Biochemist: The target is the Rho-binding antiterminator from Flammeovirga, and the binder is an antibody Fv. Every structure and every effect on binding discussed here is a computational inference, not an observation. Residues are numbered sequentially along each chain, with H: and L: marking the binder's heavy and light chains.

Target sequence: MSENKNYKPIACATYDQYEIWAMHGTLLHFQLKNREIEAKIKTLIVEEKVEYAVLDNTEKVRLDEIVEVKEVKI

Starting design, heavy chain then light chain: VH: QVQLQETGGGLVQPGGSMKISCVTSGFTFDVPWLSWVRQSPGKGLEWVAEIQNYFNGYTTYYAPSVKGRFTVSRDDSQNMVYLQMNNLRAEDTGIYYCAQLRLRSKAMAYWGQGTTVTVSS VL: DIVLTQTPLTLPVSPGQRATISCRASQSVLYYGNNRVNWYQQKPGQPPKLLVHAYNRLASGVPARFSGSGSGTDFTLTIHPVEPEDFATYYCQQSSNYPYTFGGGTKLEIK

The two are predicted to dock like this:
Amino acid sequence: MSENKNYKPIACATYDQYEIWAMHGTLLHFQLKNREIEAKIKTLIVEEKVEYAVLDNTEKVRLDEIVEVKEVKI
Amino acid sequence: QVQLQETGGGLVQPGGSMKISCVTSGFTFDVPWLSWVRQSPGKGLEWVAEIQNYFNGYTTYYAPSVKGRFTVSRDDSQNMVYLQMNNLRAEDTGIYYCAQLRLRSKAMAYWGQGTTVTVSS
Amino acid sequence: DIVLTQTPLTLPVSPGQRATISCRASQSVLYYGNNRVNWYQQKPGQPPKLLVHAYNRLASGVPARFSGSGSGTDFTLTIHPVEPEDFATYYCQQSSNYPYTFGGGTKLEIK
């Protein structure tokens, strides 16, 4: 369960970037408030009016909980 | 680079059947939602069918004008989308495009060049 | 079904001028607070090309002389200044509810 907050939709440009990364299978570093994740985005979904990234590590992450995303350079 | 290419169009008699295909490249195919859109001089642009991705259960939707006659499907392993068209009518004549949808806006961001379907005696 | 009515059907303009194309929806096109109206350009022998999505967001690579605006059920595509390559047919489209629907088109012609 996310921290006790209503979902706030993210900017369209940010959503579009996430979609592009999902289409290309880009490995990403996600900064959340209290943790970091290294994963690829499989797709973006909406459940009960909340937007999520579905990650290849099986997690669903609310898009409004993501602080920063960077491409992982190999 | 995202690319879509339709094939399989041609001449068919009323009441006949035809299957058209769309091959895609330049992205991970199992992510996009895909639609078929047709265009004719009399009716302009008309959305025909949609197929969603694996994570949405491959859910399909159809325009009322084709529901029950057309079936959309996809094969993610071959990057293919198909449209099976049965009991064809003259008003089904047109250029058929496949298009990739943006996930949030559902705008048709990338289009193929189209394949022509002509339903005539 | 949501009916989109485009006006005018044909819009004669001279290069350098402003073109304004209207799209009126028969009912709301809001989906979770977002207006799902999209605009496409089509030249003869080519597929449609996305110009604007989510009513006012310019698609990648589209020149800044194109803009989308609107509120309620009334939406507008503006081209300013019109360039010679902009003479084409323009369609609005809604992606709010199934079936998705297109406007009838507006042909932008040289005056």

Biochemist: The first design makes two changes to the start: H:F55T in CDR-H2 and H:L103Y in CDR-H3. What is the net effect on binding?

Structural biologist: A net loss, by prediction. In the start, H:F55 packs against the target's K42 and T43, while H:L103 packs on Y15 and E19 and makes a backbone H-bond to E19. Neither new side chain is placed with confidence. Threonine is smaller and more polar than phenylalanine, which may weaken the packing, but the two changes can't be separated. The start remains the incumbent.

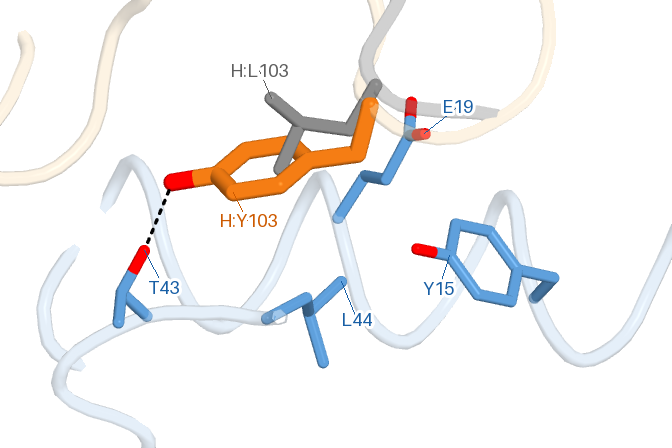
Close-up of H:L103Y near the target's Y15, E19, T43 and L44, with the old side chain gray, the new one orange and the target blue. Here and below, any dashes link polar atoms that lie close in one sampled model; the text counts only contacts that most of the models share.

Biochemist: Next, H:L101Y and H:L103Y together, both in CDR-H3. True or false: the binder no longer binds as well as the incumbent?

Structural biologist: False; it is predicted to bind about equally well. H:L101 only grazes E19, and Y101 finds no lasting contact. Y103 keeps the backbone H-bond to E19 but now packs on D16. Elsewhere, H:T28 loses its backbone-to-backbone H-bond with M23, while H:F29 gains packing on A22 and H:N56 on I45. Those gains and losses may offset each other. The incumbent stays.

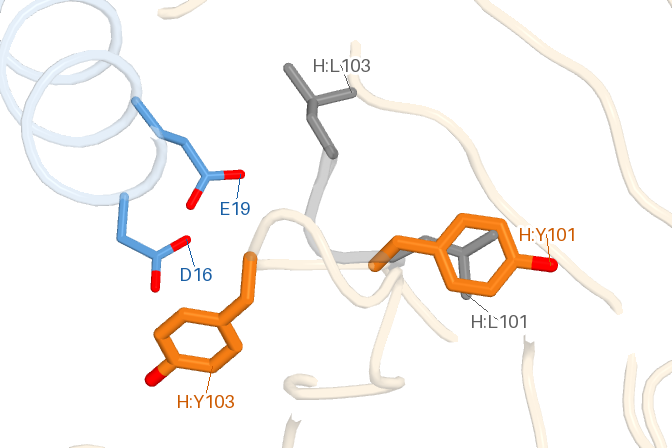
Close-up of H:L101Y and H:L103Y near the target's D16 and E19, with the old binder laid onto the new pose.

Biochemist: Then H:F55L in CDR-H2 with L:Y32G in CDR-L1. Gain, loss or no change?

Structural biologist: Loss, in the predictions. H:F55 covers K42 and T43, and L:Y32 packs on K49; neither replacement has a reliable modelled position. Glycine has no side chain to pack with, which probably hurts, though leucine's share is unknown. Neither change is kept.

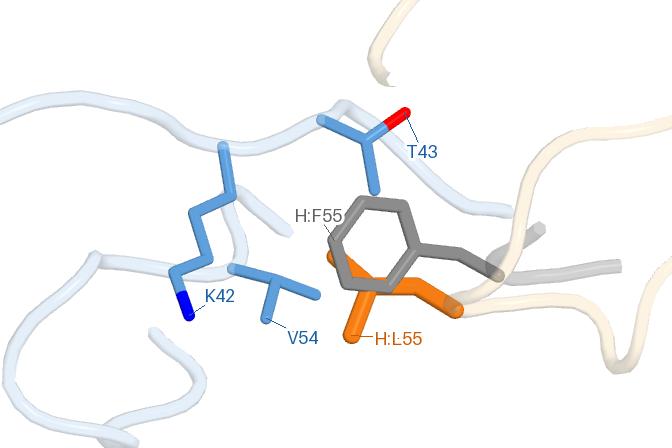
Close-up of H:F55L near the target's K42, T43 and V54.

Biochemist: L:G33D, also in CDR-L1. Does this variant bind more tightly than the incumbent?

Structural biologist: No, about as tightly, as modelled. G33 makes no lasting contact with the target. D33 packs on P9, and neighbouring L:Y32 gains an H-bond to the backbone of K49. The contacts don't show why these additions bring no benefit. The incumbent stands.

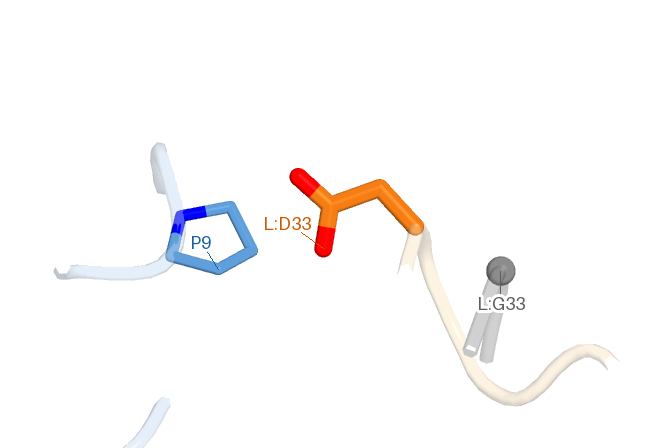
Close-up of L:G33D near the target's P9.

Biochemist: H:F55V now, as a single change in CDR-H2. What would you expect against the target?

Structural biologist: Expect roughly unchanged binding. V55 still packs on K42 and T43 and also reaches V54. H:V31 adds packing on M23, while H:R102 loses its packing on D16. Valine is smaller than phenylalanine but still nonpolar, which may be enough here. The change isn't carried forward.

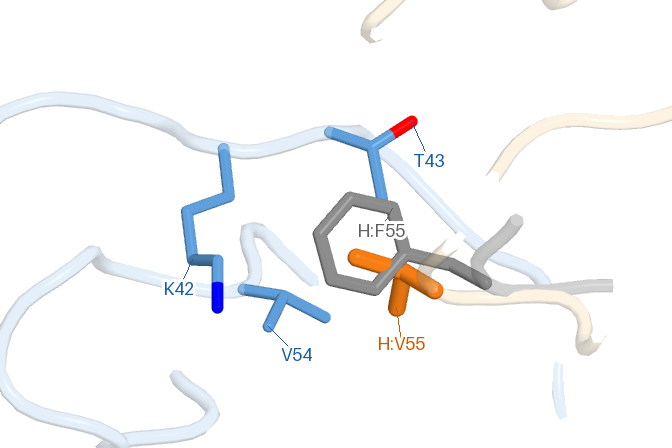
Close-up of H:F55V near the target's K42, T43 and V54.

Biochemist: L:Y32F in CDR-L1 removes just a hydroxyl. What is the net effect?

Structural biologist: A net gain in predicted binding. Y32 packs on K49; F32 does too, and adds E51. The less polar ring may simply suit this packed spot better. L:Y32F is carried forward, so the incumbent is now the start plus that change.

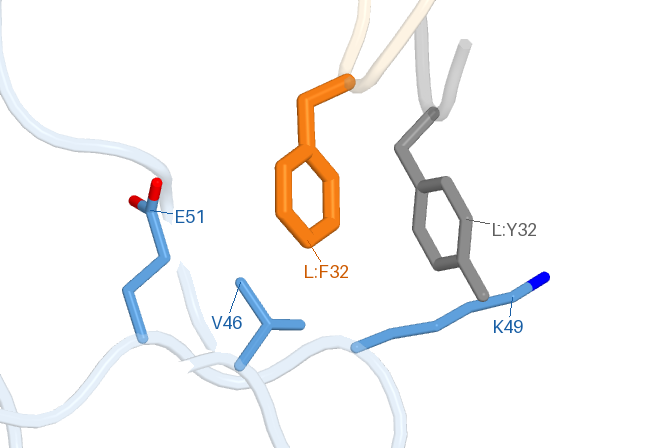
Close-up of L:Y32F near the target's V46, K49 and E51.

Biochemist: On that background, H:F55W in CDR-H2. True or false: it no longer binds as well as the incumbent?

Structural biologist: False; the predictions put it level. F55 packs on K42, T43 and V54, and W55 covers the same three. H:L103 also gains packing on Y15. The larger aromatic ring seems to be accommodated without improving on phenylalanine. F55 stays.

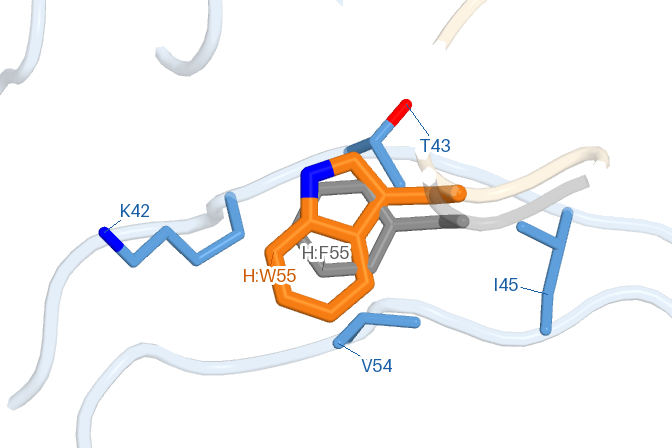
Close-up of H:F55W near the target's K42, T43, I45 and V54.

Biochemist: A pair next: H:R104Q in CDR-H3 and L:R57V in CDR-L2. Gain, loss or no change?

Structural biologist: Gain, as computed. H:R104 has a side-chain H-bond to the backbone of I10, packs on Y15 and forms a salt bridge with E51. Q104 keeps the first two and replaces the salt bridge with an H-bond. L:R57 gives up its salt bridge with D16 and packing on A13; V57 packs only on C12. Meanwhile L:H53 picks up packing on C12 and an H-bond to D16, which may compensate. The pair doesn't reveal which change helps, but both are carried forward.

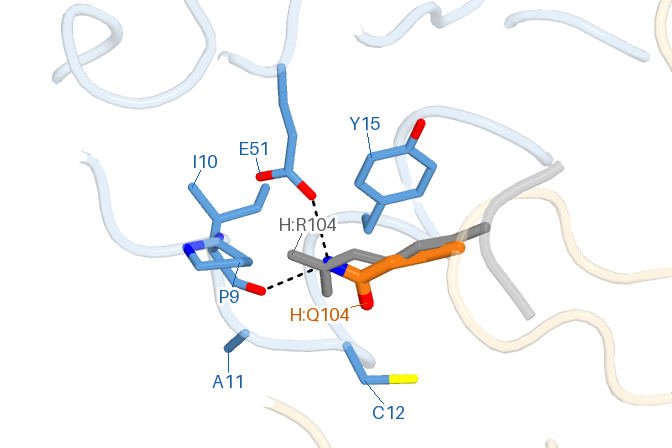
Close-up of H:R104Q near the target's P9, I10, A11, C12, Y15 and E51.

Biochemist: So test one half: H:Q104R, leaving L:V57 in place. Does it bind more tightly than the incumbent?

Structural biologist: No, far less tightly, according to the predictions. R104 regains the salt bridge with E51 and keeps its contacts with I10 and Y15, but L:H53 loses its packing on C12. A full charge may cost more to strip of water than a neutral amide, and the salt bridge may not repay it. Q104 stays.

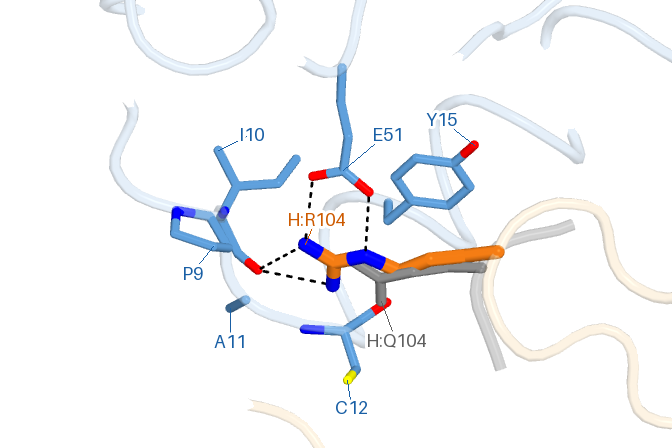
Close-up of H:Q104R near the target's P9, I10, A11, C12, Y15 and E51.

Biochemist: Now H:N53R in CDR-H2 with L:F32G in CDR-L1. What would you expect?

Structural biologist: Expect much weaker binding. H:N53 has an H-bond to T43, and L:F32 now packs on Y7, P9, V46, K49 and E51. Neither replacement settles into a dependable pose. Losing the whole aromatic side chain at L:32 is a likely contributor, but the arginine's effect isn't isolated. Both changes are dropped.

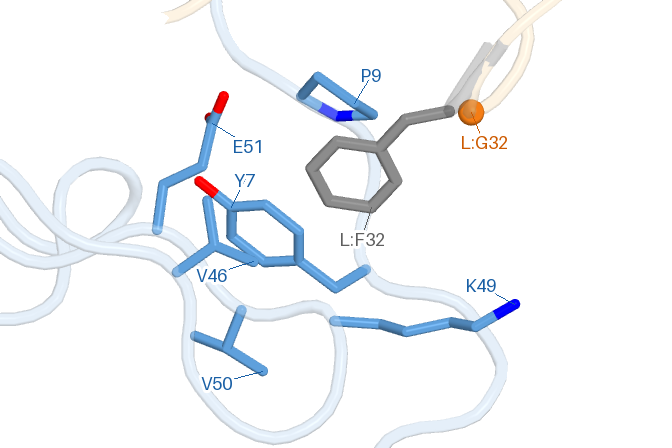
Close-up of L:F32G near the target's Y7, P9, V46, K49, V50 and E51, with the variant laid onto the earlier design's pose.

Biochemist: H:R102L in CDR-H3. What is the net effect on binding?

Structural biologist: A large net loss, by prediction. In the incumbent, R102 makes only slight contact with D16, E19, I20 and M23, and L102 can't be placed confidently. Leucine lacks the positive charge that could favour the acidic D16 and E19, which may matter more than the sparse contacts suggest. R102 stays.

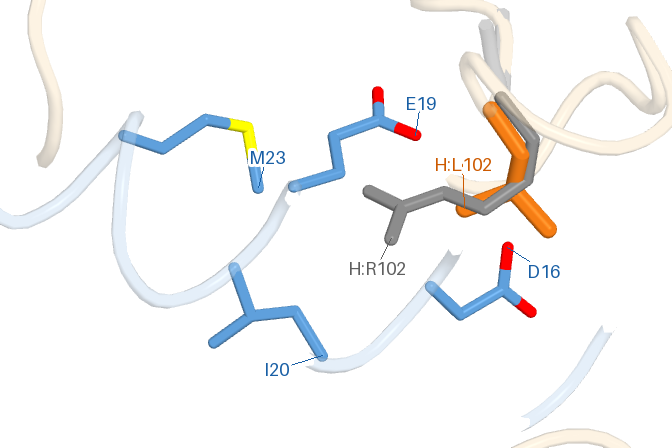
Close-up of H:R102L near the target's D16, E19, I20 and M23, with the variant laid onto the earlier design's pose.

Biochemist: Back to CDR-H3 position 104, with H:Q104V. True or false: it binds less well than the incumbent?

Structural biologist: True, and much less well in the predictions. Q104 holds the backbone of I10 and the side chain of E51 through H-bonds, and packs on Y15. V104 has no trustworthy placement. Valine's side chain can't form H-bonds, a probable reason for the loss. Q104 is retained.

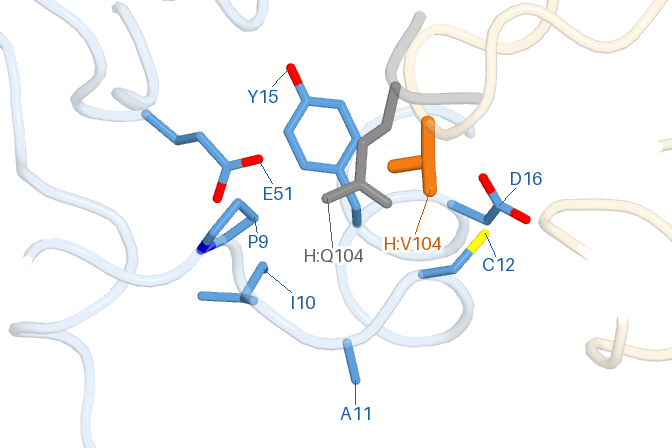
Close-up of H:Q104V near the target's P9, I10, A11, C12, Y15, D16 and E51, with the variant laid onto the earlier design's pose.

Biochemist: H:F55Y in CDR-H2 together with H:L103R in CDR-H3. Gain, loss or no change?

Structural biologist: Loss, and a large one as modelled. F55 packs on K42 and T43; L103 packs on E19 and has a backbone H-bond to it. Both new side chains are uncertain in the model. Arginine is much larger and more polar than leucine, so it may fit poorly, but the pair leaves the blame unassigned. The incumbent is unchanged.

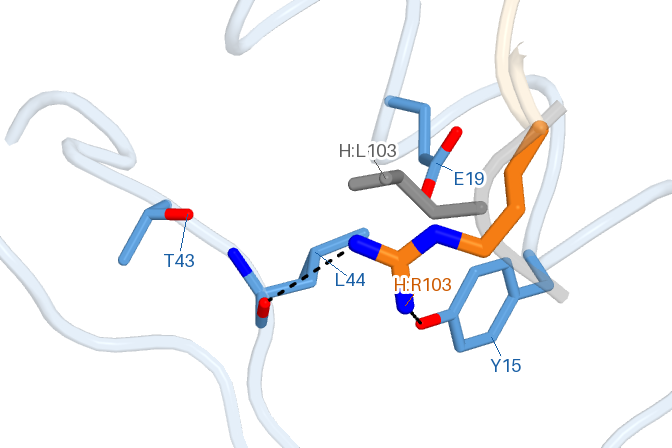
Close-up of H:L103R near the target's Y15, E19, T43 and L44.

Biochemist: H:L101Y by itself, in CDR-H3. Does it bind more tightly than the incumbent?

Structural biologist: No, far less tightly, by prediction. L101 only brushes E19, and Y101 has no reliable pose. The contacts don't explain so large a loss, especially as the same change, paired with H:L103Y, looked neutral in the start. L101 stays.

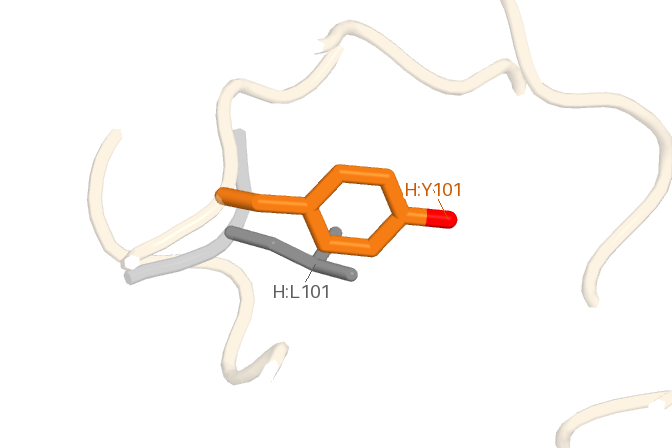
Close-up of H:L101Y, with no target residue close enough to be drawn.

Biochemist: H:T28I in CDR-H1. What would you expect?

Structural biologist: Expect stronger binding. T28 packs on M23, with one backbone-to-backbone H-bond and another from its side chain to M23's backbone. I28 gives up the side-chain bond, keeps the other, and packs on both M23 and H24. The larger nonpolar side chain may more than repay the lost H-bond. H:T28I is carried forward, joining L:Y32F, H:R104Q and L:R57V.

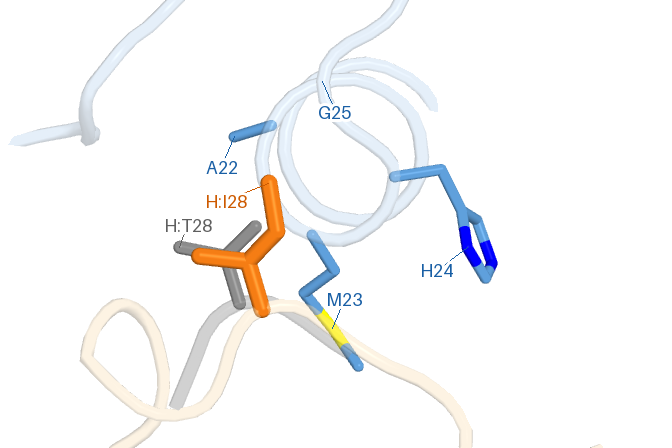
Close-up of H:T28I near the target's A22, M23, H24 and G25.

Biochemist: With I28 in place, H:Q104R again in CDR-H3. What is the net effect?

Structural biologist: A net loss in predicted binding, plain rather than large this time. R104 again forms the salt bridge with E51 and keeps its contacts with I10 and Y15. H:Q100 gains packing on M23, but L:F32 loses P9 and V46, and L:H53 loses C12. Once more, the added charge doesn't seem to pay its way. Q104 stays.

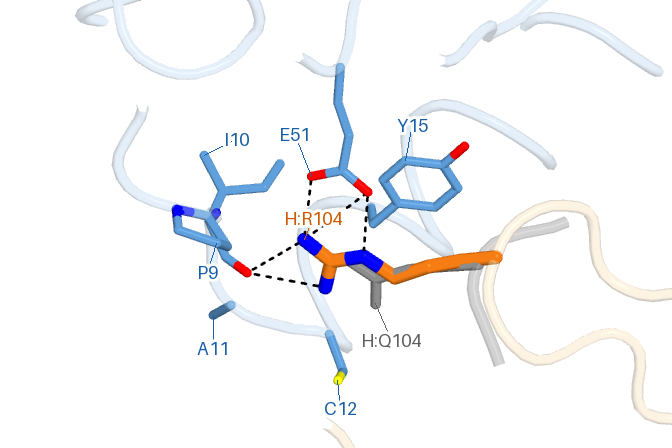
Close-up of H:Q104R near the target's P9, I10, A11, C12, Y15 and E51.

Biochemist: Which design finishes on top?

Structural biologist: The start with H:T28I, H:R104Q, L:Y32F and L:R57V. It is predicted to bind far better than the start, with moderate confidence in its modelled interface.

Final design, heavy chain then light chain: VH: QVQLQETGGGLVQPGGSMKISCVTSGFIFDVPWLSWVRQSPGKGLEWVAEIQNYFNGYTTYYAPSVKGRFTVSRDDSQNMVYLQMNNLRAEDTGIYYCAQLRLQSKAMAYWGQGTTVTVSS VL: DIVLTQTPLTLPVSPGQRATISCRASQSVLYFGNNRVNWYQQKPGQPPKLLVHAYNVLASGVPARFSGSGSGTDFTLTIHPVEPEDFATYYCQQSSNYPYTFGGGTKLEIK

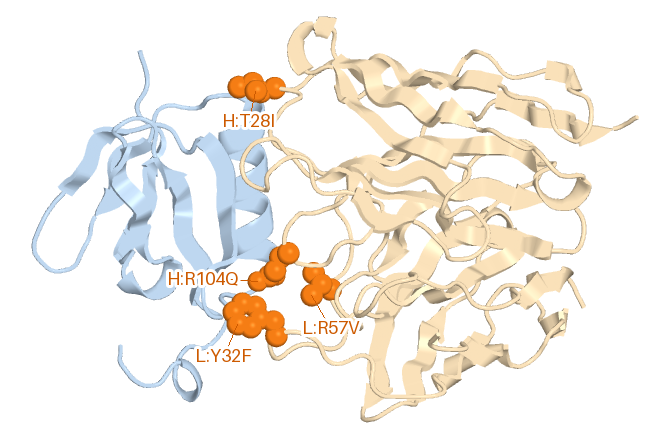
The whole final complex, with the target pale blue, the binder pale orange and the side chains that differ from the start as orange spheres.

Biochemist: What does this target want from a binder?

Structural biologist: The predictions favor a neutral side chain that can H-bond at H:104, reaching I10 and E51: glutamine beats both arginine and valine. At L:32 they favor phenylalanine, an aromatic ring without a hydroxyl, over Y7, P9, V46, K49 and E51. Glycine there appears only in losing pairs. At H:28, isoleucine's nonpolar bulk against M23 and H24 is preferred to threonine.

Biochemist: And the other positions?

Structural biologist: H:55 needs a nonpolar side chain over K42 and T43. Phenylalanine, valine and tryptophan come out level, while threonine, leucine and tyrosine appear only in losing pairs, so their own effects are unsettled. Keep arginine at H:102, near D16 and E19, and leucine at H:101, even though its contacts don't show why. Leucine is also the safer choice at H:103, beside E19, though its replacements were only tried in pairs. The same doubt covers asparagine at H:53, which H-bonds to T43, and valine at L:57, which packs on C12.

Biochemist: What should be avoided?

Structural biologist: Adding charge at H:104 just to gain a salt bridge with E51, removing the H-bonding group there, or removing the positive charge at H:102. And don't assume a residue with few contacts is free to change: H:101 and H:102 both argue against that, as far as predictions can.